Side-chain replacements in a minibinder against a mycobacterial DUF3349 protein

The target is a DUF3349 domain-containing protein from Mycobacteriaceae.

Target sequence: MRQQIQSACDDVYRNPDDEGAVDRLRDLLGAEAGVSQTIWRRLVKLACDKLYDSPDDQDSRDLLLVLLTARGSATLYE

Starting minibinder: MSKKEKKRKLALLFVKIVNLIIQILELLLELIKKLKKKKIPDAEKVAKKIEKAIKELEEIAKNSPEYSEWINDVIEVFRNFLEFILERYKQ

The two are predicted to dock like this:
């Protein structure tokens, strides 16, 4: 997941006028954008707790990354 | 500023914020590893890099009303996680 997010961000950086690149970044992050604040906080804490115990755990790393970045994806409309 | 130019600037700023988030997350994980291995001088250097990158996020939040609420939520998570890591190391 991290590599997919980084690649999508690189595409937007190269050409921010490319609406397809922006749409792909938004779609990649959008699956988690509708999570309520309460659920979001609980999932963030669970991921952080797991990462302290196991900093190489890829699933928790990807979950935390998506939670934090999806928060802002709604502003990428249009 | 035209509608298209604003959309372009917001997209570039979003990417900049995401790259900082990735950077800080990787530094936090490195900090955990250094502390668990008792590499304290290295851990202190990593913690300073984390604070510097959080300050970059704070500066963006001041200048970007479109993203400030999001960035401040992220900063809160990172500062709480940093505090949690450092407290657990101290026992």
């Amino acid at each position: 997941m991290r590599q997919q997010i980084q690649s999508a961000c690189d595409d937007v950086y190269r050409n921010p006028d490319d609406e397809g690149a922006v749409d792909r970044l938004r779609d990649l992050l959008g699956a988690e954008a509708g999570v309520s604040q309460t659920i979001w906080r609980r999932l963030v804490k669970l991921a952080c707790d797991k990462l302290y115990d196991s900093p190489d755990d890829q699933d928790s790393r990807d979950l935390l990354l998506v939670l934090l970045t999806a928060r802002g994806s709604a502003t990428l409309y249009e | 500023m035209s509608k298209k130019e604003k959309k372009r600037k917001l997209a570039l700023l979003f990417v900049k914020i995401v790259n900082l988030i990735i950077q800080i997350l990787e530094l936090l994980l490195e900090l955990i590893k250094k502390l668990k291995k008792k590499k304290i001088p290295d851990a202190e250097k990593v913690a300073k890099k984390i604070e510097k990158a959080i300050k970059e996020l704070e500066e963006i939040a001041k200048n970007s009303p479109e993203y400030s609420e999001w960035i401040n939520d992220v900063i809160e998570v990172f500062r709480n996680f940093l505090e949690f890591i450092l407290e657990r190391y101290k026992q």

All structures and outcomes here are computed, so each verdict reflects a prediction and nothing has been measured at the bench.

The first variant changes the binder's phenylalanine 14 to leucine, isoleucine 22 to methionine and tyrosine 67 to histidine, and comes out level with the starting design in the prediction. On the first helix, Leu14 keeps the target's Leu29, Gly72 and Leu76 but loses Leu25 and Ser73, while Met22 trades target Arg2 for Ile5. His67, in a loop, still rests on target Thr75. New hydrogen bonds elsewhere may offset the smaller side chain at 14. The starting design remains the current lead.

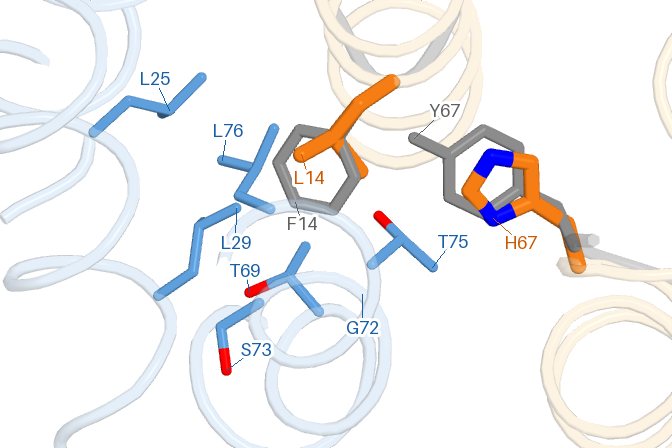
Phenylalanine 14 to leucine and tyrosine 67 to histidine near target Leu25, Leu29, Thr75 and Leu76, with old side chains gray, new ones orange and target residues blue. Dashes in these pictures mark polar contacts in a single prediction; the discussion ignores those that don't recur across predictions.

Replacing isoleucine 32 with glycine and aspartate 73 with serine puts the design behind. Ile32, on the first helix, lies against the target's Tyr52 and Pro55, and glycine has no side chain to cover them. On the third helix, Ser73 gives up the salt bridge to target Arg71. Either loss could be responsible.

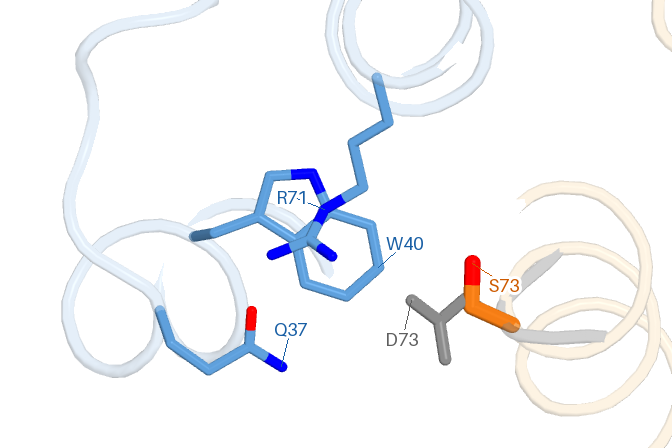
Aspartate 73 to serine, beside target Gln37, Trp40 and Arg71.

Lysine 3 to phenylalanine, lysine 4 to tyrosine and aspartate 73 to glutamate together leave the prediction about where it was. Positions 3 and 4 have little or no contact with the target in either form, and glutamate preserves the charge pairing with target Arg71.

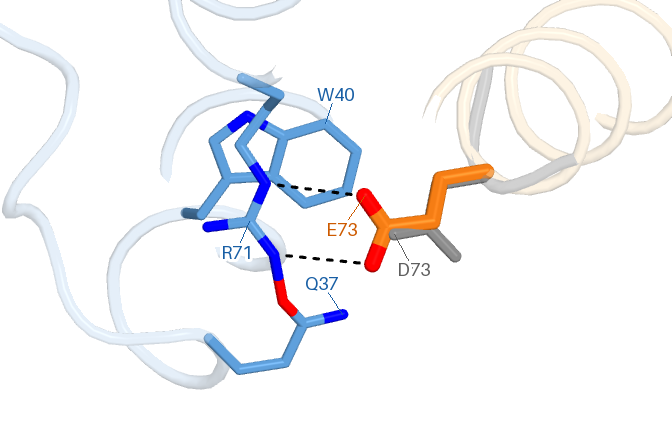
Aspartate 73 to glutamate, with target Gln37, Trp40 and Arg71.

With isoleucine 24 changed to valine and tryptophan 70 to histidine, the variant ties with the current lead. Position 24 makes no lasting contact. On the third helix, Trp70 donates a hydrogen bond to the backbone of target Leu68 and lies over Thr69, Arg71 and Gly72. Histidine, also a ring with an NH group, keeps all of this and adds a bond to the Gly72 backbone.

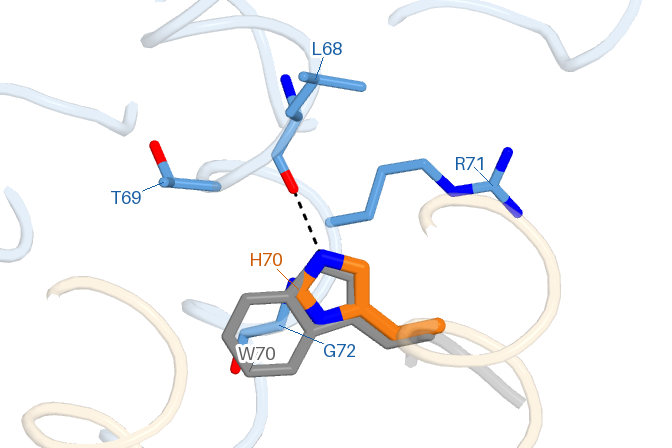
Tryptophan 70 to histidine, against target Leu68, Thr69, Arg71 and Gly72.

The pairing of isoleucine 32 to valine with tryptophan 70 to glutamine comes out far behind. Val32 still touches the target's Tyr52 and Pro55, whereas Gln70 loses the backbone hydrogen bond and retains only target Arg71. The missing ring is the more visible cause, though the shorter valine may contribute.

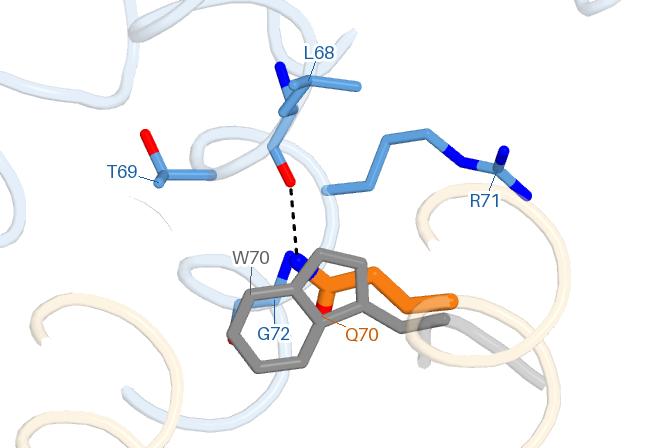
Tryptophan 70 to glutamine, shown with target Leu68, Thr69, Arg71 and Gly72.

Valine 18 to lysine, combined with isoleucine 32 to tryptophan, also falls far behind. The binder cannot be placed reliably, so there are no new contacts to read. Val18 sits on the first helix against target Cys9 and Thr69, where a charge would plausibly be hard to bury, but the bulk of Trp32 is an equally reasonable suspect.

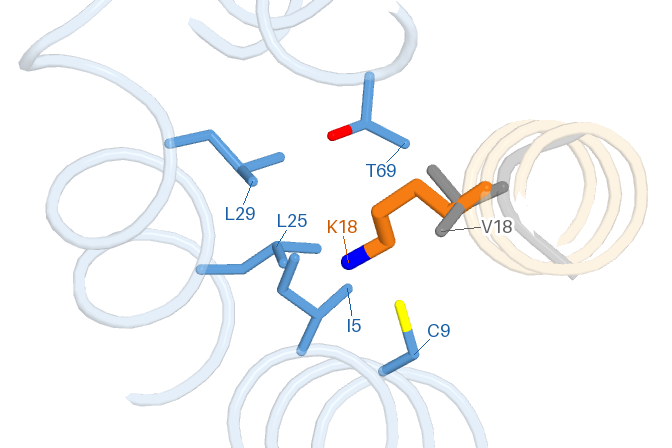
Valine 18 to lysine, overlaid on the earlier design's pose near target Cys9, Leu25, Leu29 and Thr69.

Changing lysine 7 to arginine and leucine 25 to isoleucine, both on the first helix, brings the design out ahead. Position 7 only grazes the target before and after. Ile25 keeps target Leu65 and also reaches Leu64, which suggests that its branching suits this hydrophobic patch, although the replacements are not tested separately. Both are carried into the new lead.

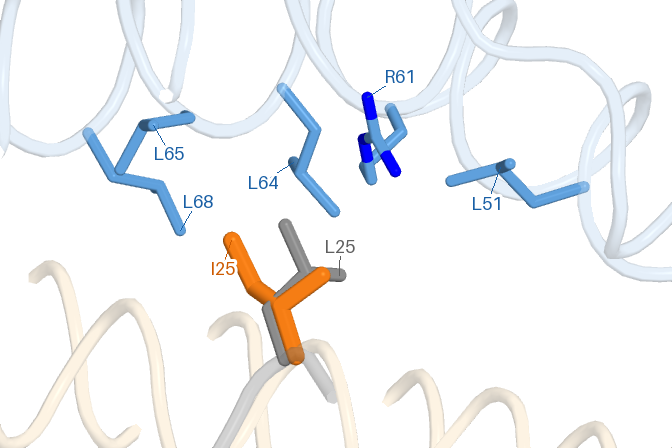
Leucine 25 to isoleucine, among target Leu51, Arg61, Leu64, Leu65 and Leu68.

Tryptophan 70 to tyrosine with aspartate 73 to tryptophan trails the current lead. Tyr70 preserves the hydrogen bond to the target's Leu68 backbone. Trp73 exchanges the salt bridge for packing against target Trp40, Leu68 and Arg71, while the binder's Val74 loses target Leu68 and its Val77 loses Trp40. The large ring may be displacing its own neighbors.

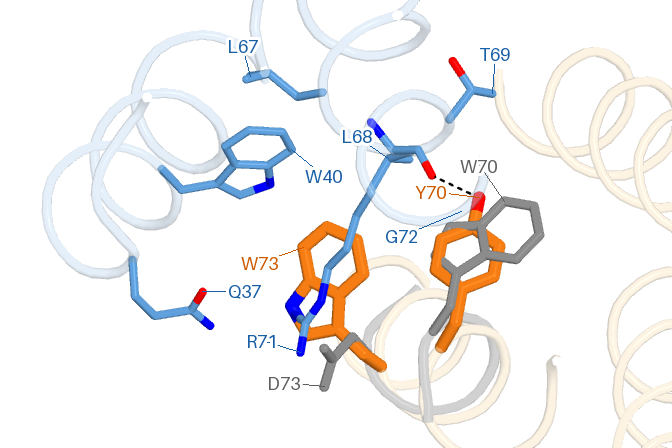
Tryptophan 70 to tyrosine and aspartate 73 to tryptophan, near target Trp40, Leu68, Arg71 and Gly72.

A variant with phenylalanine 14 to glycine, isoleucine 22 to threonine and phenylalanine 81 to tryptophan lands far behind. Gly14 vacates the whole hydrophobic site around the target's Leu25, Leu29 and Leu76, Thr22 leaves target Leu65, and the binder's Leu12, Val15 and Val18 lose contacts too. On the third helix, Trp81 extends from target Cys48 to Leu51 and Leu64, but any benefit seems outweighed by the weakened packing along the first helix.

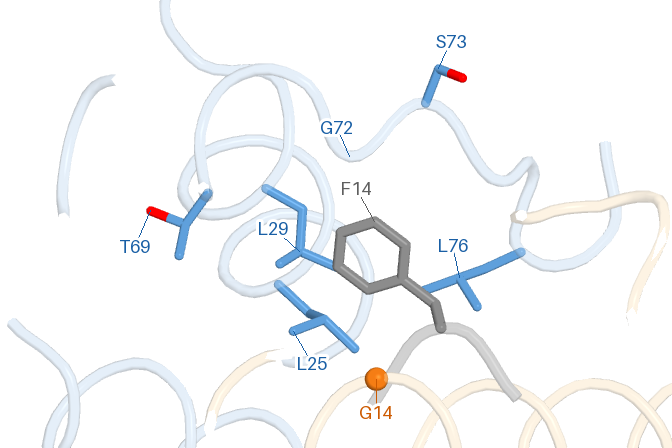
Phenylalanine 14 to glycine, facing target Leu25, Leu29, Gly72, Ser73 and Leu76.

The prediction places isoleucine 22 to valine, tryptophan 70 to glutamate and aspartate 73 to glutamate behind the current lead. Val22 holds target Leu65 but loses Gln6. Glu73 keeps the salt bridge and was tolerated earlier. Glu70, like glutamine before it, touches only target Arg71 and lacks the backbone hydrogen bond, again suggesting that this site prefers a ring.

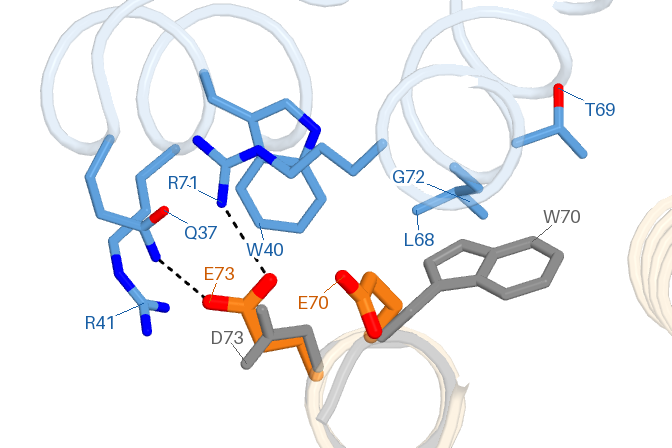
Tryptophan 70 and aspartate 73 each to glutamate, with target Gln37, Leu68, Arg71 and Gly72.

Leucine 10 to serine, valine 18 to leucine and lysine 33 to asparagine come out behind as a set. Position 10 stays marginal to the interface. Leu18 adds the target's Leu25 and Leu29 to its contacts, but Asn33 drops the salt bridge to target Asp56, and the binder's Ile22 slips off Gln6. The lost charge pair or crowding at 18 could explain the result.

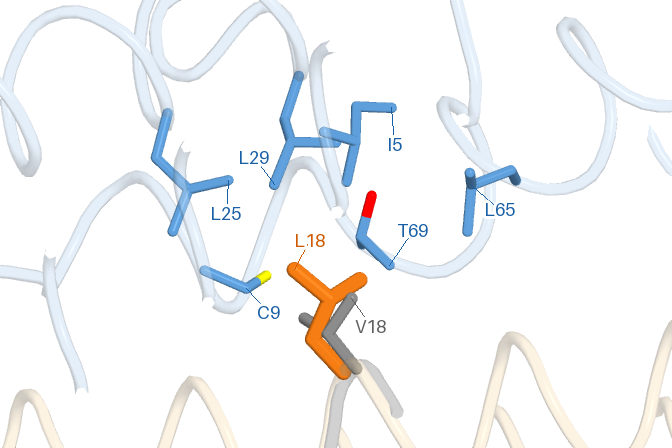
Valine 18 to leucine, surrounded by target Cys9, Leu25, Leu29 and Thr69.

When asparagine 19 becomes tyrosine and glutamate 26 becomes aspartate, the design moves ahead. Asn19, on the first helix, has no steady partner, whereas the longer Tyr19 packs against target Cys9 and hydrogen bonds to Asp10 and to the backbone of both residues. Asp26 maintains the salt bridge to target Arg2, so tyrosine is the likelier source of the gain. The lead takes on both replacements.

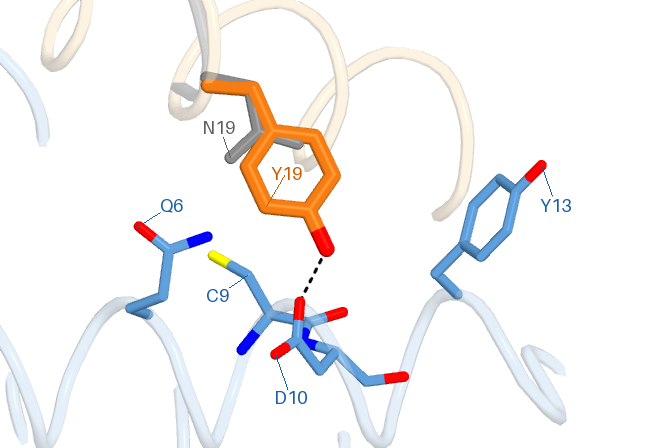
Asparagine 19 to tyrosine, alongside target Gln6, Cys9, Asp10 and Tyr13.

Lysine 9 to phenylalanine, phenylalanine 84 to methionine and leucine 86 to isoleucine also come out ahead. Positions 9 and 86 make no steady target contact in either form. On the third helix, the flexible Met84 keeps target Tyr52 and adds Cys48. The binder's Arg88 now forms a salt bridge with target Asp49, despite approaching the like-charged Lys45. A closer fit at this end of the helix is a plausible reason, and all three replacements enter the current lead.

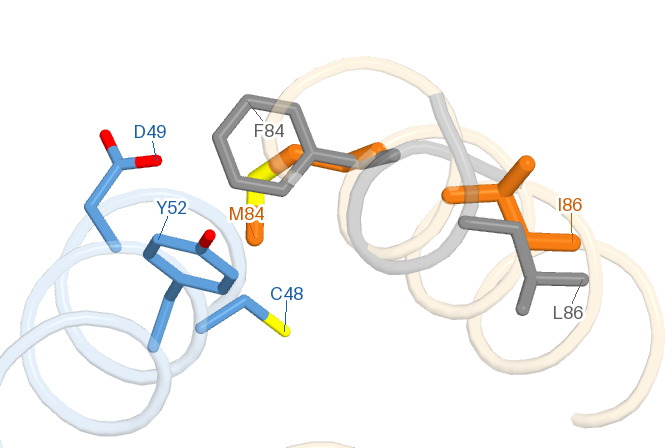
Phenylalanine 84 to methionine and leucine 86 to isoleucine, with target Cys48, Asp49 and Tyr52.

Aspartate 26 to tyrosine, isoleucine 32 to tryptophan and tryptophan 70 to glutamate send the design far behind. No dependable binding arrangement emerges, so contacts cannot apportion the blame. The variant removes the acid that pairs with target Arg2 and repeats two replacements from earlier setbacks.

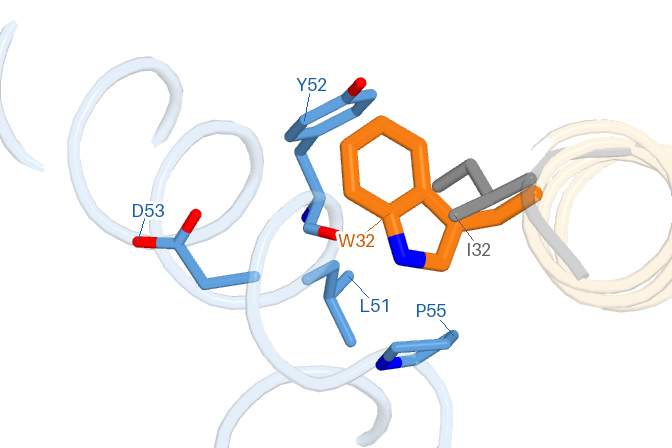
Isoleucine 32 to tryptophan, superimposed on the earlier design's pose near target Leu51, Tyr52, Asp53 and Pro55.

Aspartate 73 to serine with phenylalanine 81 to methionine makes little difference to the prediction. Met81 covers target Cys48 as phenylalanine does, and Ser73 again forfeits the salt bridge to target Arg71. That bridge therefore looks dispensable, which points to Gly32 as the likelier problem in the earlier serine variant.

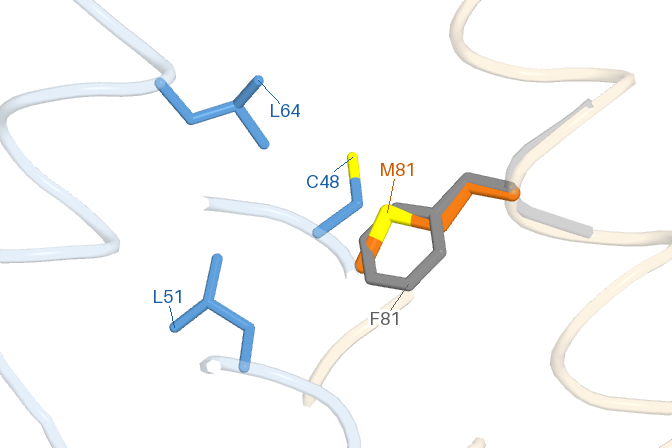
Phenylalanine 81 to methionine, next to target Cys48, Leu51 and Leu64.

Isoleucine 32 to tryptophan together with aspartate 73 to tryptophan comes out far behind. Trp32 keeps the target's Tyr52 and Pro55 and bonds to the Tyr52 backbone, but the binder's Lys36 loses its hold on target Tyr52 and Asp53. Trp73 spreads over target Trp40, Val44, Leu68 and Arg71 at the cost of the salt bridge. Both rings make contacts, yet every variant containing either one falls behind, suggesting that these sites take bulk poorly.

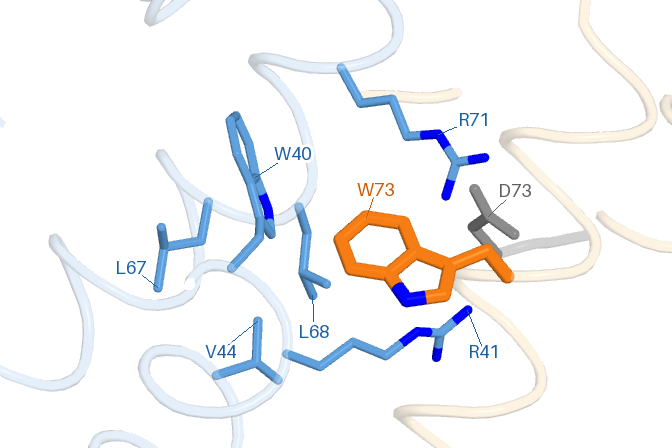
Aspartate 73 to tryptophan, against target Trp40, Val44, Leu68 and Arg71.

The best design is thus the lead carrying Arg7, Phe9, Tyr19, Ile25, Asp26, Met84 and Ile86. It comes out far ahead of the start, with a confidently predicted interface.

Final sequence: MSKKEKRRFLALLFVKIVYLIIQIIDLLLELIKKLKKKKIPDAEKVAKKIEKAIKELEEIAKNSPEYSEWINDVIEVFRNFLEMIIERYKQ

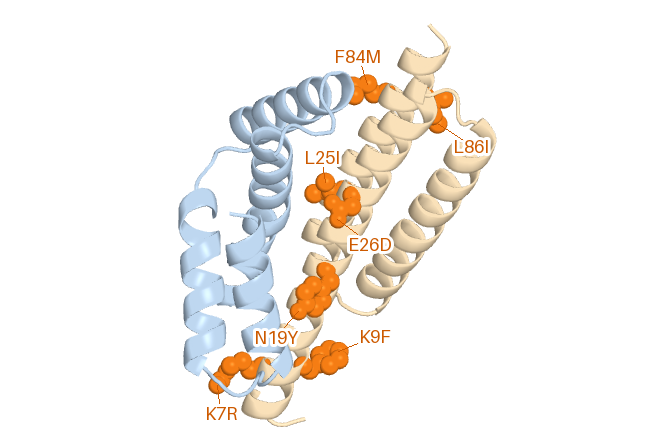
The final complex, with the target pale blue, the binder pale orange and side chains that differ from the start as orange spheres.

The predictions favor hydrophobic packing from the binder's first and third helices. On the first, that means phenylalanine or leucine at 14 near target Leu29 and Leu76, valine at 18, nonpolar residues at 21 and 22, isoleucine at 25 against target Leu64 and Leu65, and isoleucine at 32 against target Tyr52 and Pro55. On the third, they favor a hydrogen-bonding ring such as tryptophan or histidine at 70, phenylalanine or methionine at 81, and methionine at 84 over target Cys48 and Tyr52. Val74, Val77 and Phe78 also cover target Leu68, but are untested.

Around this core, the preferred designs have Tyr19 reaching target Asp10, an acid at 26 for target Arg2, Lys33 for target Asp56, Lys36 on the backbone of target Tyr52 and Asp53, and Arg88 for target Asp49. The acid at 73 appears optional. The predictions argue against glycine at 14 or 32, lysine at 18, glutamine or glutamate at 70, and tryptophan at 32 or 73, with the caution that each was tried only alongside other replacements.